The starting design is an antibody Fv whose heavy chain (HC) lies across the strands of its target, a DUF2187 domain-containing protein from Secundilactobacillus, while its light chain (LC) rests against a helical stretch. Nothing here has been measured: structures and outcomes alike come from computational prediction.

Target sequence: MFVQKIMTGDFVKCSQDDQFKQPFFGRVCRVIGQQAVVEVLNFHFTDRQIVSTNDFYVTIPTKNLRRVKITKCQRPDLSS

Starting Fv: VH: EVQLVESGGGLVQPGGSLRLSCAASGFILEISRIHWVRQAPGKGLEWVASIFAVVGKIYYADSVKGRFTISADTSKNTAYLQMNSLRAEDTAVYYCARFSSSGDSGNFFAYWGQGTLVTVSS VL: DIQMTQSPSSLSASVGDRVTITCRASQSIGNYLAWYQQKPGKAPKLLIYSASNLQSGVPSRFSGSRSGTDFTLTISSLQPEDFATYYCQQRFNYGGITRTFGQGTKVEIK

Modelled complex:
Amino acid sequence: MFVQKIMTGDFVKCSQDDQFKQPFFGRVCRVIGQQAVVEVLNFHFTDRQIVSTNDFYVTIPTKNLRRVKITKCQRPDLSS
Amino acid sequence: EVQLVESGGGLVQPGGSLRLSCAASGFILEISRIHWVRQAPGKGLEWVASIFAVVGKIYYADSVKGRFTISADTSKNTAYLQMNSLRAEDTAVYYCARFSSSGDSGNFFAYWGQGTLVTVSS
Amino acid sequence: DIQMTQSPSSLSASVGDRVTITCRASQSIGNYLAWYQQKPGKAPKLLIYSASNLQSGVPSRFSGSRSGTDFTLTISSLQPEDFATYYCQQRFNYGGITRTFGQGTKVEIK
């Protein structure tokens, strides 16, 4: 398995974490050591209380993150 | 080992100022949510302020807004509480505290310093 | 604001007694409540989180439960070292709840 390096500014999916019941999508704000501070952008409704009580920022081990590409449905783009 | 050590408490007159410090060790303060919680003599616990330095999020209790300023020096792994315009009702032991790092337990105060006493009196 | 009301405000009990402390939330808070122990001159110590989960290193004689908006801390067999004040706390929420802690319950050993 190839491990992608997670970098500040990456859009990511977190599919496993003790804080969340379901996968979520976010943007990496900072990487420090093997942890990343992630702004939560899309999440399952059952996780709404964890997201709101943390003001939409969570710290996740980078091993639990995968870099993802932005799609038109997730990015406002007037040209497409 | 996670440790939080408060300092800077003392006796001050009403209207005066003090700066409290919270020196952290065993974890990276910049990526942690750090809180000040105070306890007046013989009274219960009152949350005062919070900082999440990495993203610049800062929150205050209504009772201290405009008078207290929380900050951090991430190079020293230390948080601060600048207390201005002090009043007698600010007399308390001031604790520095941190959430647990995981799950629902992450928003409960799992780690506490020993506290530092602030006395505001004439 | 959601108010947290503890009862009783104090109690006296003997070593070996079963002690029950309650905390009532003025609105539903789900399971998002913690219990702390504070001994004189010391910082609070987290005992129970998320209503019923025992924090690591806390003796098994401590337990927590929930019925609706009523939360209970139970000490199954009181020990001399359990003389302390106990606080409930609703989970901290950056989104607007300003009063977090109950008033406390002082447990005195007879």

Numbering runs sequentially along each chain; binder residues are marked HC or LC, and unmarked residues belong to the target. In CDR-H1, HC Ile28 and HC Ile31 cover Ile32, HC Glu30 forms a salt bridge with Arg30, and HC Arg33 hydrogen-bonds to the backbone of Asn54 and Tyr57. CDR-H2 lies over Arg30, Val37 and Tyr57 and makes polar contacts with Asp55. CDR-L3 leans on Thr53, Asn54 and Asp55. Each candidate is built from, and compared with, the best design so far, the incumbent.

We begin with HC p.Lys57Arg/p.Asn107Asp. HC Lys57 pairs with Asp55 and lies against Tyr57, while HC Asn107, in CDR-H3, grazes Thr53 and Asn54. The candidate ranks lower. Arginine keeps the salt bridge but leaves Tyr57, and aspartate makes no lasting contact. Preserving a charge may not preserve the fit, though either change could be responsible.

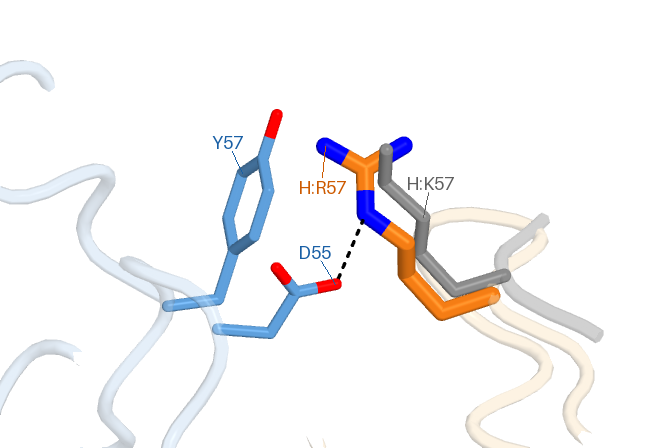
HC p.Lys57Arg beside Asp55 and Tyr57, with the old side chain gray, the new one orange and target residues blue. Throughout, dashed lines are the polar contacts of just the one model drawn; the text follows the consensus of the predictions, so the two can differ.

Next comes HC p.Ile28Thr/p.Tyr59His, where the isoleucine touches Ile32 and the tyrosine hydrogen-bonds to Asp55. Predicted binding is improved, and this becomes the incumbent. HC Thr28 still touches Ile32, and HC His59 both bonds to Asp55 and rests against it. The pose shifts: HC Ile31 reaches Gln35 and makes a backbone hydrogen bond to Thr59, and HC Arg33 replaces HC Lys57 as the salt-bridge partner of Asp55. The smaller side chains may let the Fv settle more snugly.

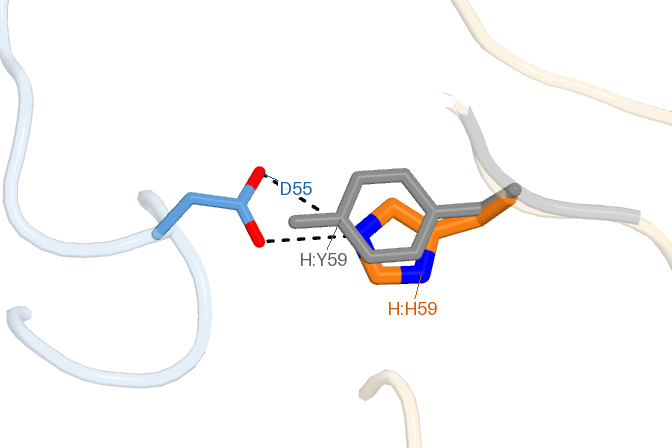
HC p.Tyr59His at Asp55, with the old binder superposed on the new pose.

HC p.Glu30Tyr/LC p.Phe92Tyr alters the glutamate paired with Arg30 and a CDR-L3 phenylalanine that brushes Thr53. This candidate ranks worse. HC Tyr30 lies against Ile32 and LC Tyr92 hydrogen-bonds to Gln49, but the salt bridge is gone and LC Tyr94 leaves Thr53. The new contacts probably fail to repay the lost charge pair.

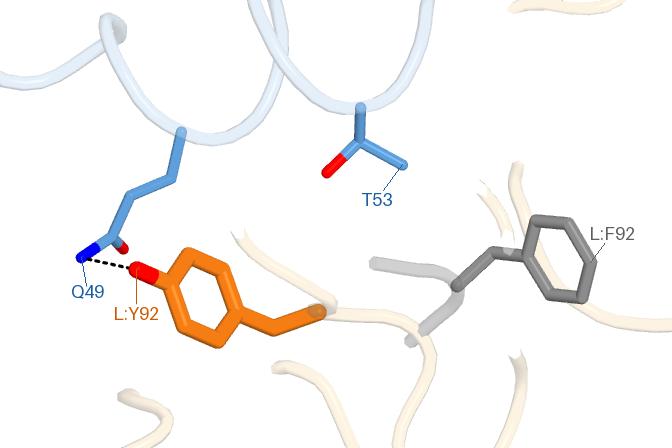
LC p.Phe92Tyr near Gln49 and Thr53, with the old binder superposed on the new pose.

In HC p.Thr28Leu/p.Gly103Lys, the threonine sits on Ile32 and the CDR-H3 glycine has no regular partner. Predicted binding is reduced. Leucine keeps the Ile32 contact, and lysine reaches Asp18 without forming a salt bridge. LC Arg91 loses Ile50 and LC Tyr94 loses Thr53, suggesting that the added bulk unsettles the light chain's footing.

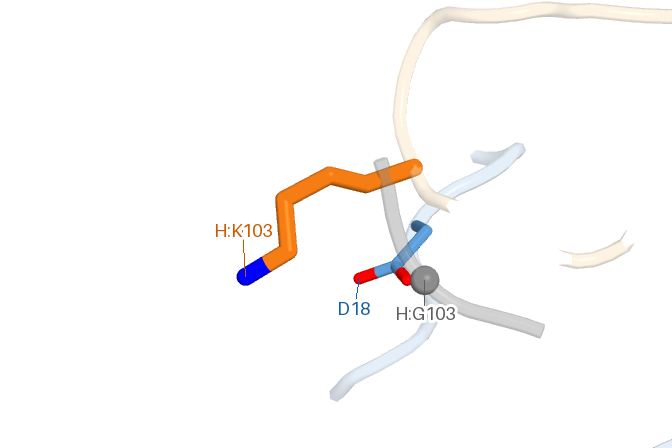
HC p.Gly103Lys beside Asp18.

Consider HC p.Phe52Leu/p.Gly106Arg. The CDR-H2 phenylalanine spans Val37 and Tyr57, and the CDR-H3 glycine just reaches Gln19. The result ranks lower, although HC Arg106 forms salt bridges with Asp17 and Asp18 and bonds to the Thr59 backbone. HC Leu52 retains only Tyr57, HC Ile31 leaves Gln35, and Asp55 trades HC Arg33 for HC Lys57. Exposed salt bridges must compete with water and may not offset the lost packing.

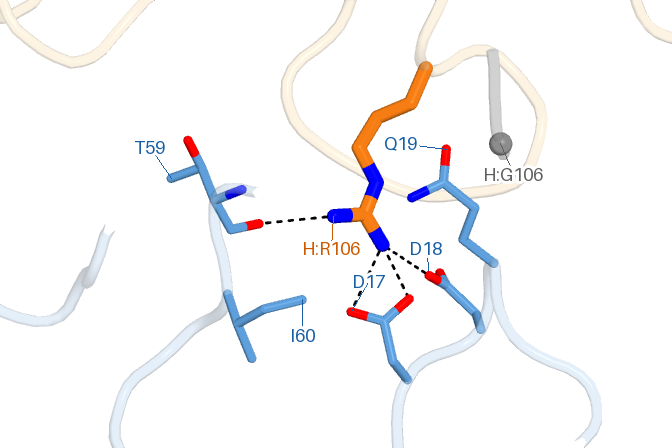
HC p.Gly106Arg among Asp17, Asp18, Gln19, Thr59 and Ile60.

HC p.Gly106Met changes that same glycine near Gln19 on its own. Predicted binding is reduced. Methionine finds no stable partner, and LC Arg91 comes away from Ile50. With both replacements faring worse, the loop may need glycine's small size or backbone freedom here.

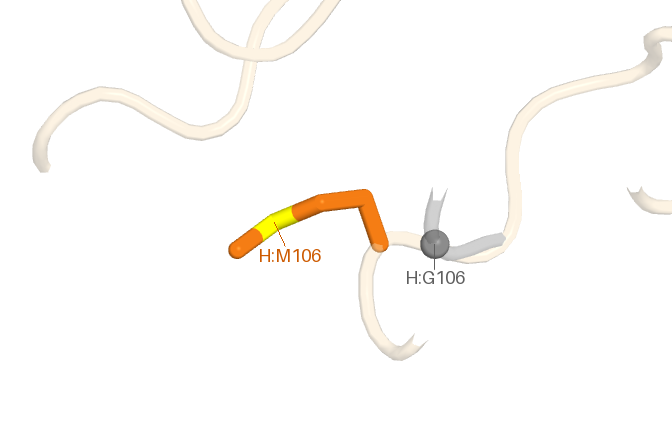
HC p.Gly106Met, with the old binder superposed on the new pose and no target residue near enough to draw.

Now take HC p.Thr28Leu/LC p.Arg91Leu, whose original residues touch Ile32 and Ile50 respectively. It ranks worse than the incumbent. HC Leu28 again stays on Ile32, while LC Leu91 gives up Ile50 and only skims Thr53. Leucine at HC 28 has now appeared in two lower-ranked candidates, but never alone, so the cause remains open.

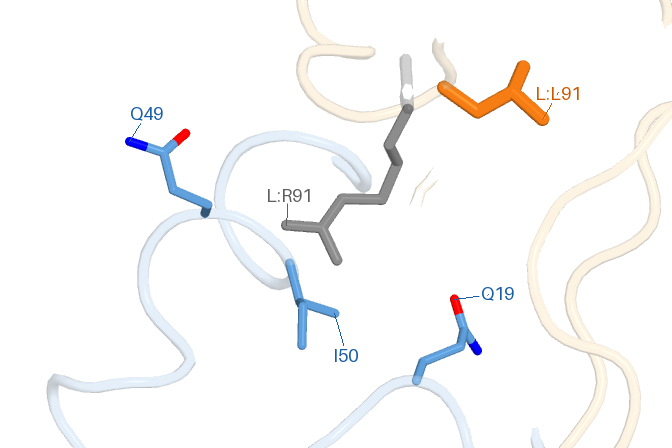
LC p.Arg91Leu near Gln19, Gln49 and Ile50.

The next candidate is HC p.Ile31Val/p.Asn107Tyr. The isoleucine nestles among Ile32, Gln35, Val37 and Thr59, and the asparagine lightly contacts Gln19, Ile50, Thr53 and Asn54. Predicted binding is reduced. Valine keeps the backbone bond to Thr59 but no longer packs against it or Gln35. HC Tyr107 bonds to Asp17 and touches Gln19 and Ile50, which may not compensate for an underfilled strand site.

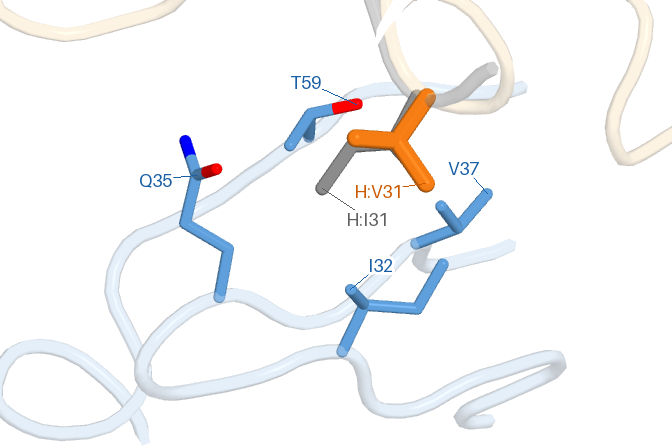
HC p.Ile31Val among Ile32, Gln35, Val37 and Thr59.

HC p.His59Tyr restores the starting residue where histidine bonds to and rests against Asp55. The reversion ranks lower. Tyrosine makes both contacts too, while the Asp55 salt bridge passes from HC Arg33 back to HC Lys57, and CDR-L3 gains contacts with Thr53. This isolates a preference for histidine, perhaps for its compact ring, although the contacts do not clearly explain it.

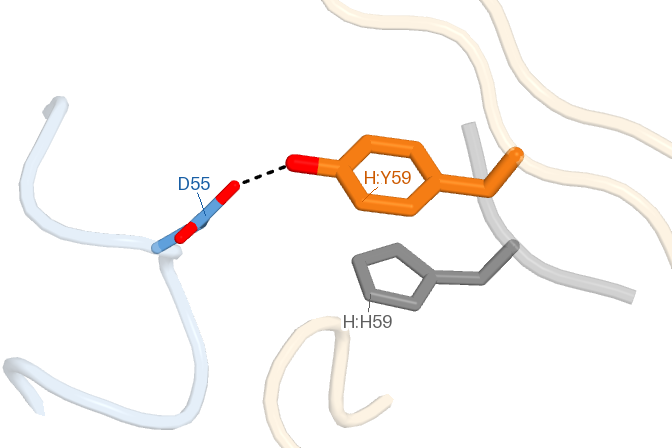
HC p.His59Tyr beside Asp55.

HC p.Ser32Arg/LC p.Gly30Tyr enlarges a residue in each of CDR-H1 and CDR-L1, neither of which consistently touches the target. The candidate ranks higher and is carried forward. LC Tyr30 hydrogen-bonds to Arg48, and HC Arg32 grazes Gln35. HC Ser105 now meets Phe20 and Val58 and makes a backbone bond to Asn54, while HC Arg33 loses its Asp55 salt bridge and LC Arg91 leaves Ile50. A broader interface plausibly explains the gain, but neither change can be credited alone.

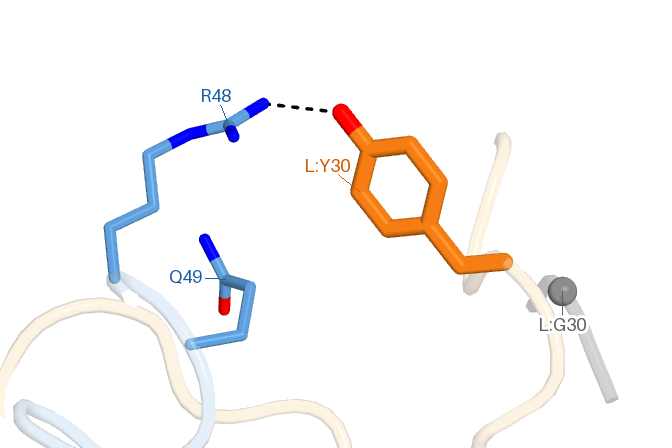
LC p.Gly30Tyr near Arg48 and Gln49.

HC p.Ile31Leu/p.Arg33Tyr changes the isoleucine amid Ile32, Gln35, Val37 and Thr59, along with the arginine that bonds to Asn54 and to the backbone of Asn54 and Tyr57. Predicted binding is sharply reduced. The complex can no longer be placed reliably, so new contacts cannot be read. Leucine branches differently from isoleucine, and tyrosine lacks arginine's several hydrogen-bond donors; either could dislodge CDR-H1.

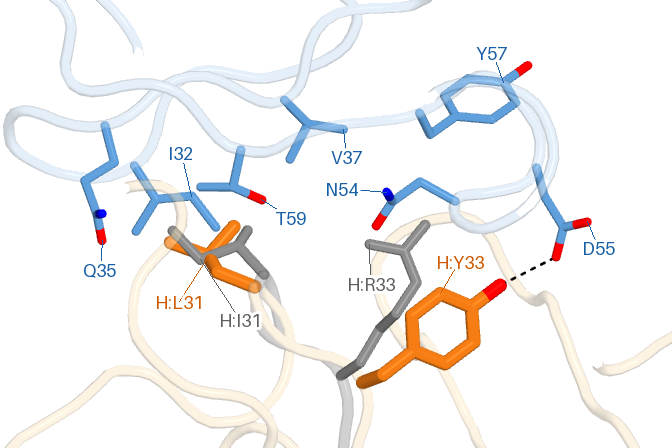
HC p.Ile31Leu/p.Arg33Tyr with Ile32, Gln35, Val37, Asn54, Asp55, Tyr57 and Thr59.

In HC p.Ile31Gly/p.Val54Pro, the same isoleucine changes together with a CDR-H2 valine lying on Arg30 and Val37. This one ranks worse. Glycine retains only the backbone bond to Thr59, and proline touches only Val37. HC Ser105 also loses its bond to Asn54, and LC Arg91 a bond to Gln19. Stripping nonpolar cover from the strands is the likely cost.

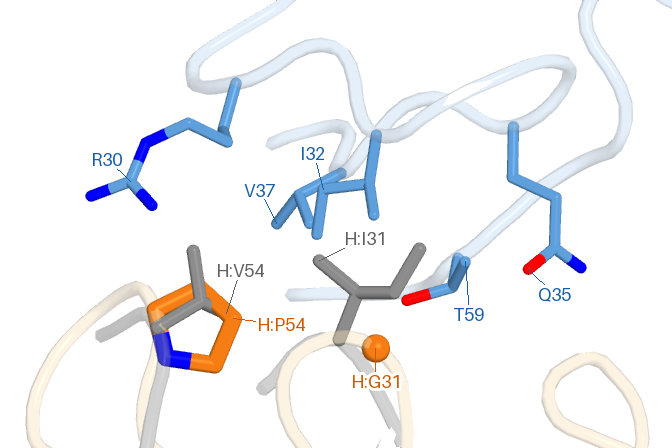
HC p.Ile31Gly/p.Val54Pro with Arg30, Ile32, Gln35, Val37 and Thr59.

LC p.Asn53Ser concerns a CDR-L2 asparagine that stands clear of the target. Predicted binding is essentially unchanged, and the incumbent stays. Serine makes no contact either, as one might expect of a modest polar swap outside the interface.

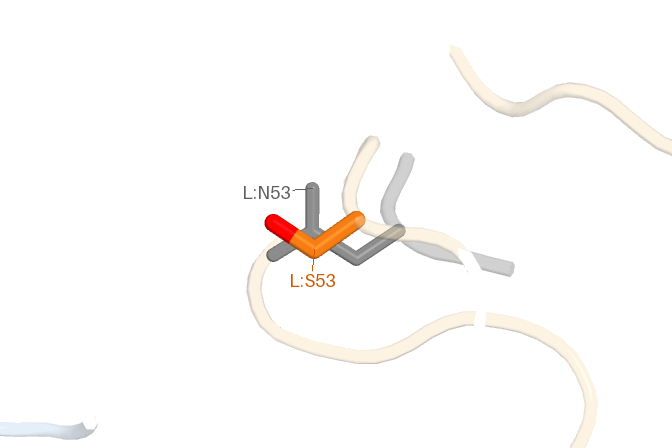
LC p.Asn53Ser, with no target residue near enough to draw.

HC p.Glu30Asp/LC p.Tyr30Ile replaces the partners of Arg30 and Arg48 respectively. The pair ranks lower. Aspartate preserves the salt bridge, but isoleucine makes no contact, and HC Ile31 stops packing against Thr59, although HC Asn107 gains a bond to Gln19. The shorter acid may tug CDR-H1 out of place, or the missing tyrosine may matter.

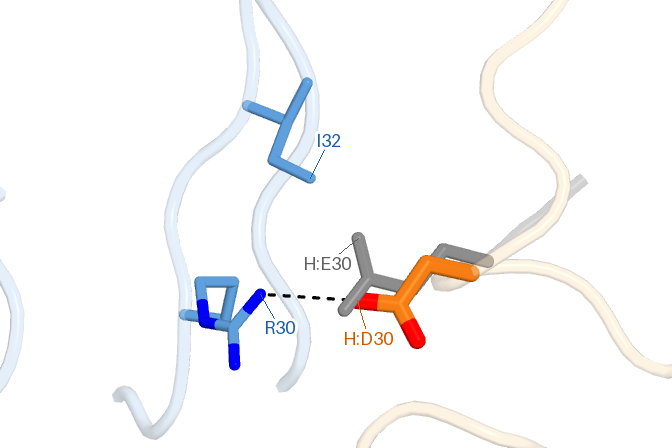
HC p.Glu30Asp beside Arg30 and Ile32.

LC p.Arg91Pro replaces an arginine that now hydrogen-bonds to Gln19. Predicted binding is improved, giving a new incumbent. Proline itself only brushes Thr53, but its neighbours rearrange: LC Tyr32 bonds to the Gln19 backbone, LC Phe92 meets Ile50, and LC Asn93 makes a backbone bond to Thr53. LC Tyr30 releases Arg48, and LC Tyr32 leaves Gln49. Proline probably works by shaping CDR-L3, something the leucine tried earlier could not do in the same way.

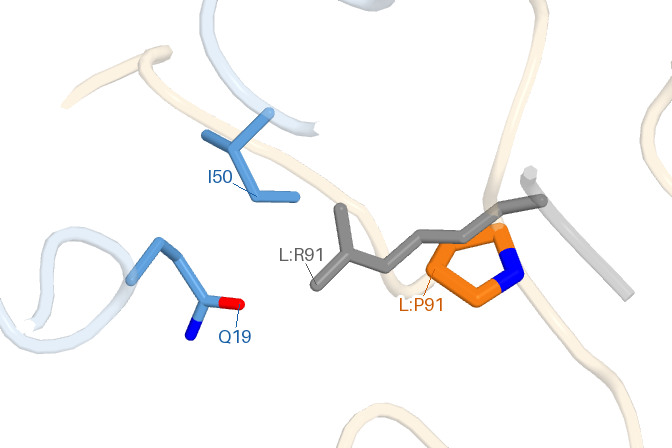
LC p.Arg91Pro near Gln19 and Ile50.

HC p.Phe52Leu/p.Lys57Arg combines two changes seen before, at residues that both rest on Tyr57, with the lysine also touching Asp55. The candidate ranks far worse. The new side chains keep those contacts, and arginine adds a salt bridge to Asp55, while HC Phe108 loses Gln19. The contacts hardly explain so large a drop, but each change has also appeared in another lower-ranked pair, hinting that the fit around Tyr57 is exacting.

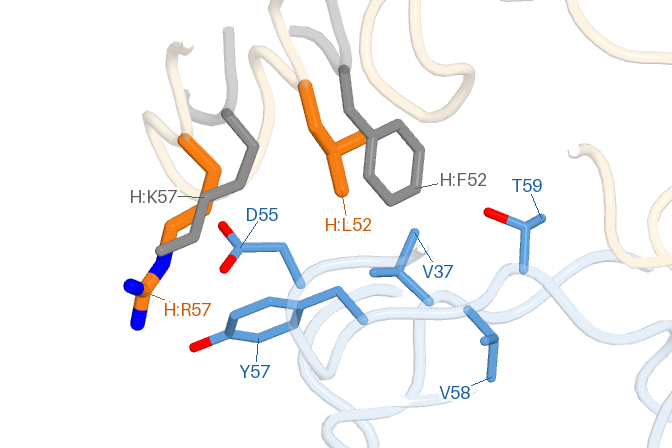
HC p.Phe52Leu/p.Lys57Arg with Val37, Asp55, Tyr57, Val58 and Thr59.

The best design overall carries HC p.Ile28Thr/p.Ser32Arg/p.Tyr59His and LC p.Gly30Tyr/p.Arg91Pro. It ranks far better than the start, and its interface is predicted with confidence.

Final Fv: VH: EVQLVESGGGLVQPGGSLRLSCAASGFTLEIRRIHWVRQAPGKGLEWVASIFAVVGKIHYADSVKGRFTISADTSKNTAYLQMNSLRAEDTAVYYCARFSSSGDSGNFFAYWGQGTLVTVSS VL: DIQMTQSPSSLSASVGDRVTITCRASQSIYNYLAWYQQKPGKAPKLLIYSASNLQSGVPSRFSGSRSGTDFTLTISSLQPEDFATYYCQQPFNYGGITRTFGQGTKVEIK

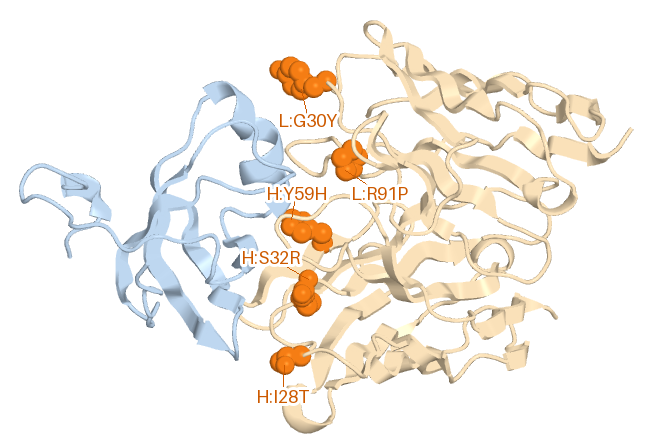
The final complex, with the target pale blue, the binder pale orange and side chains that differ from the start as orange spheres.

What, then, do the predictions favor against this target? On the strands, they favor close nonpolar cover of Ile32, Val37 and Tyr57: isoleucine at HC 31, phenylalanine at HC 52 and valine at HC 54, with threonine sufficient at HC 28. Polar partners surround that patch, with HC Glu30 at Arg30, HC Arg32 at Gln35 and HC Arg33 at Asn54 and the Tyr57 backbone. Asp55 is best served by histidine at HC 59, with lysine at HC 57 alongside. Much of this rests on paired changes; the preferences for HC His59, HC Gly106 and LC Pro91 are the ones shown singly.

Toward the Asp17 to Lys21 loop, the favored design keeps glycine at HC 106 and hydrogen-bonds through HC Ser105 and HC Asn107. At the helical stretch, it uses proline at LC 91 and aromatic rings at LC 32, 92 and 94, which together cover Gln49, Ile50 and Ser52. The predictions argue against shrinking or reshaping HC Ile31, replacing HC Arg33 or HC Glu30, adding bulk to CDR-H3, and trading established packing for an extra salt bridge.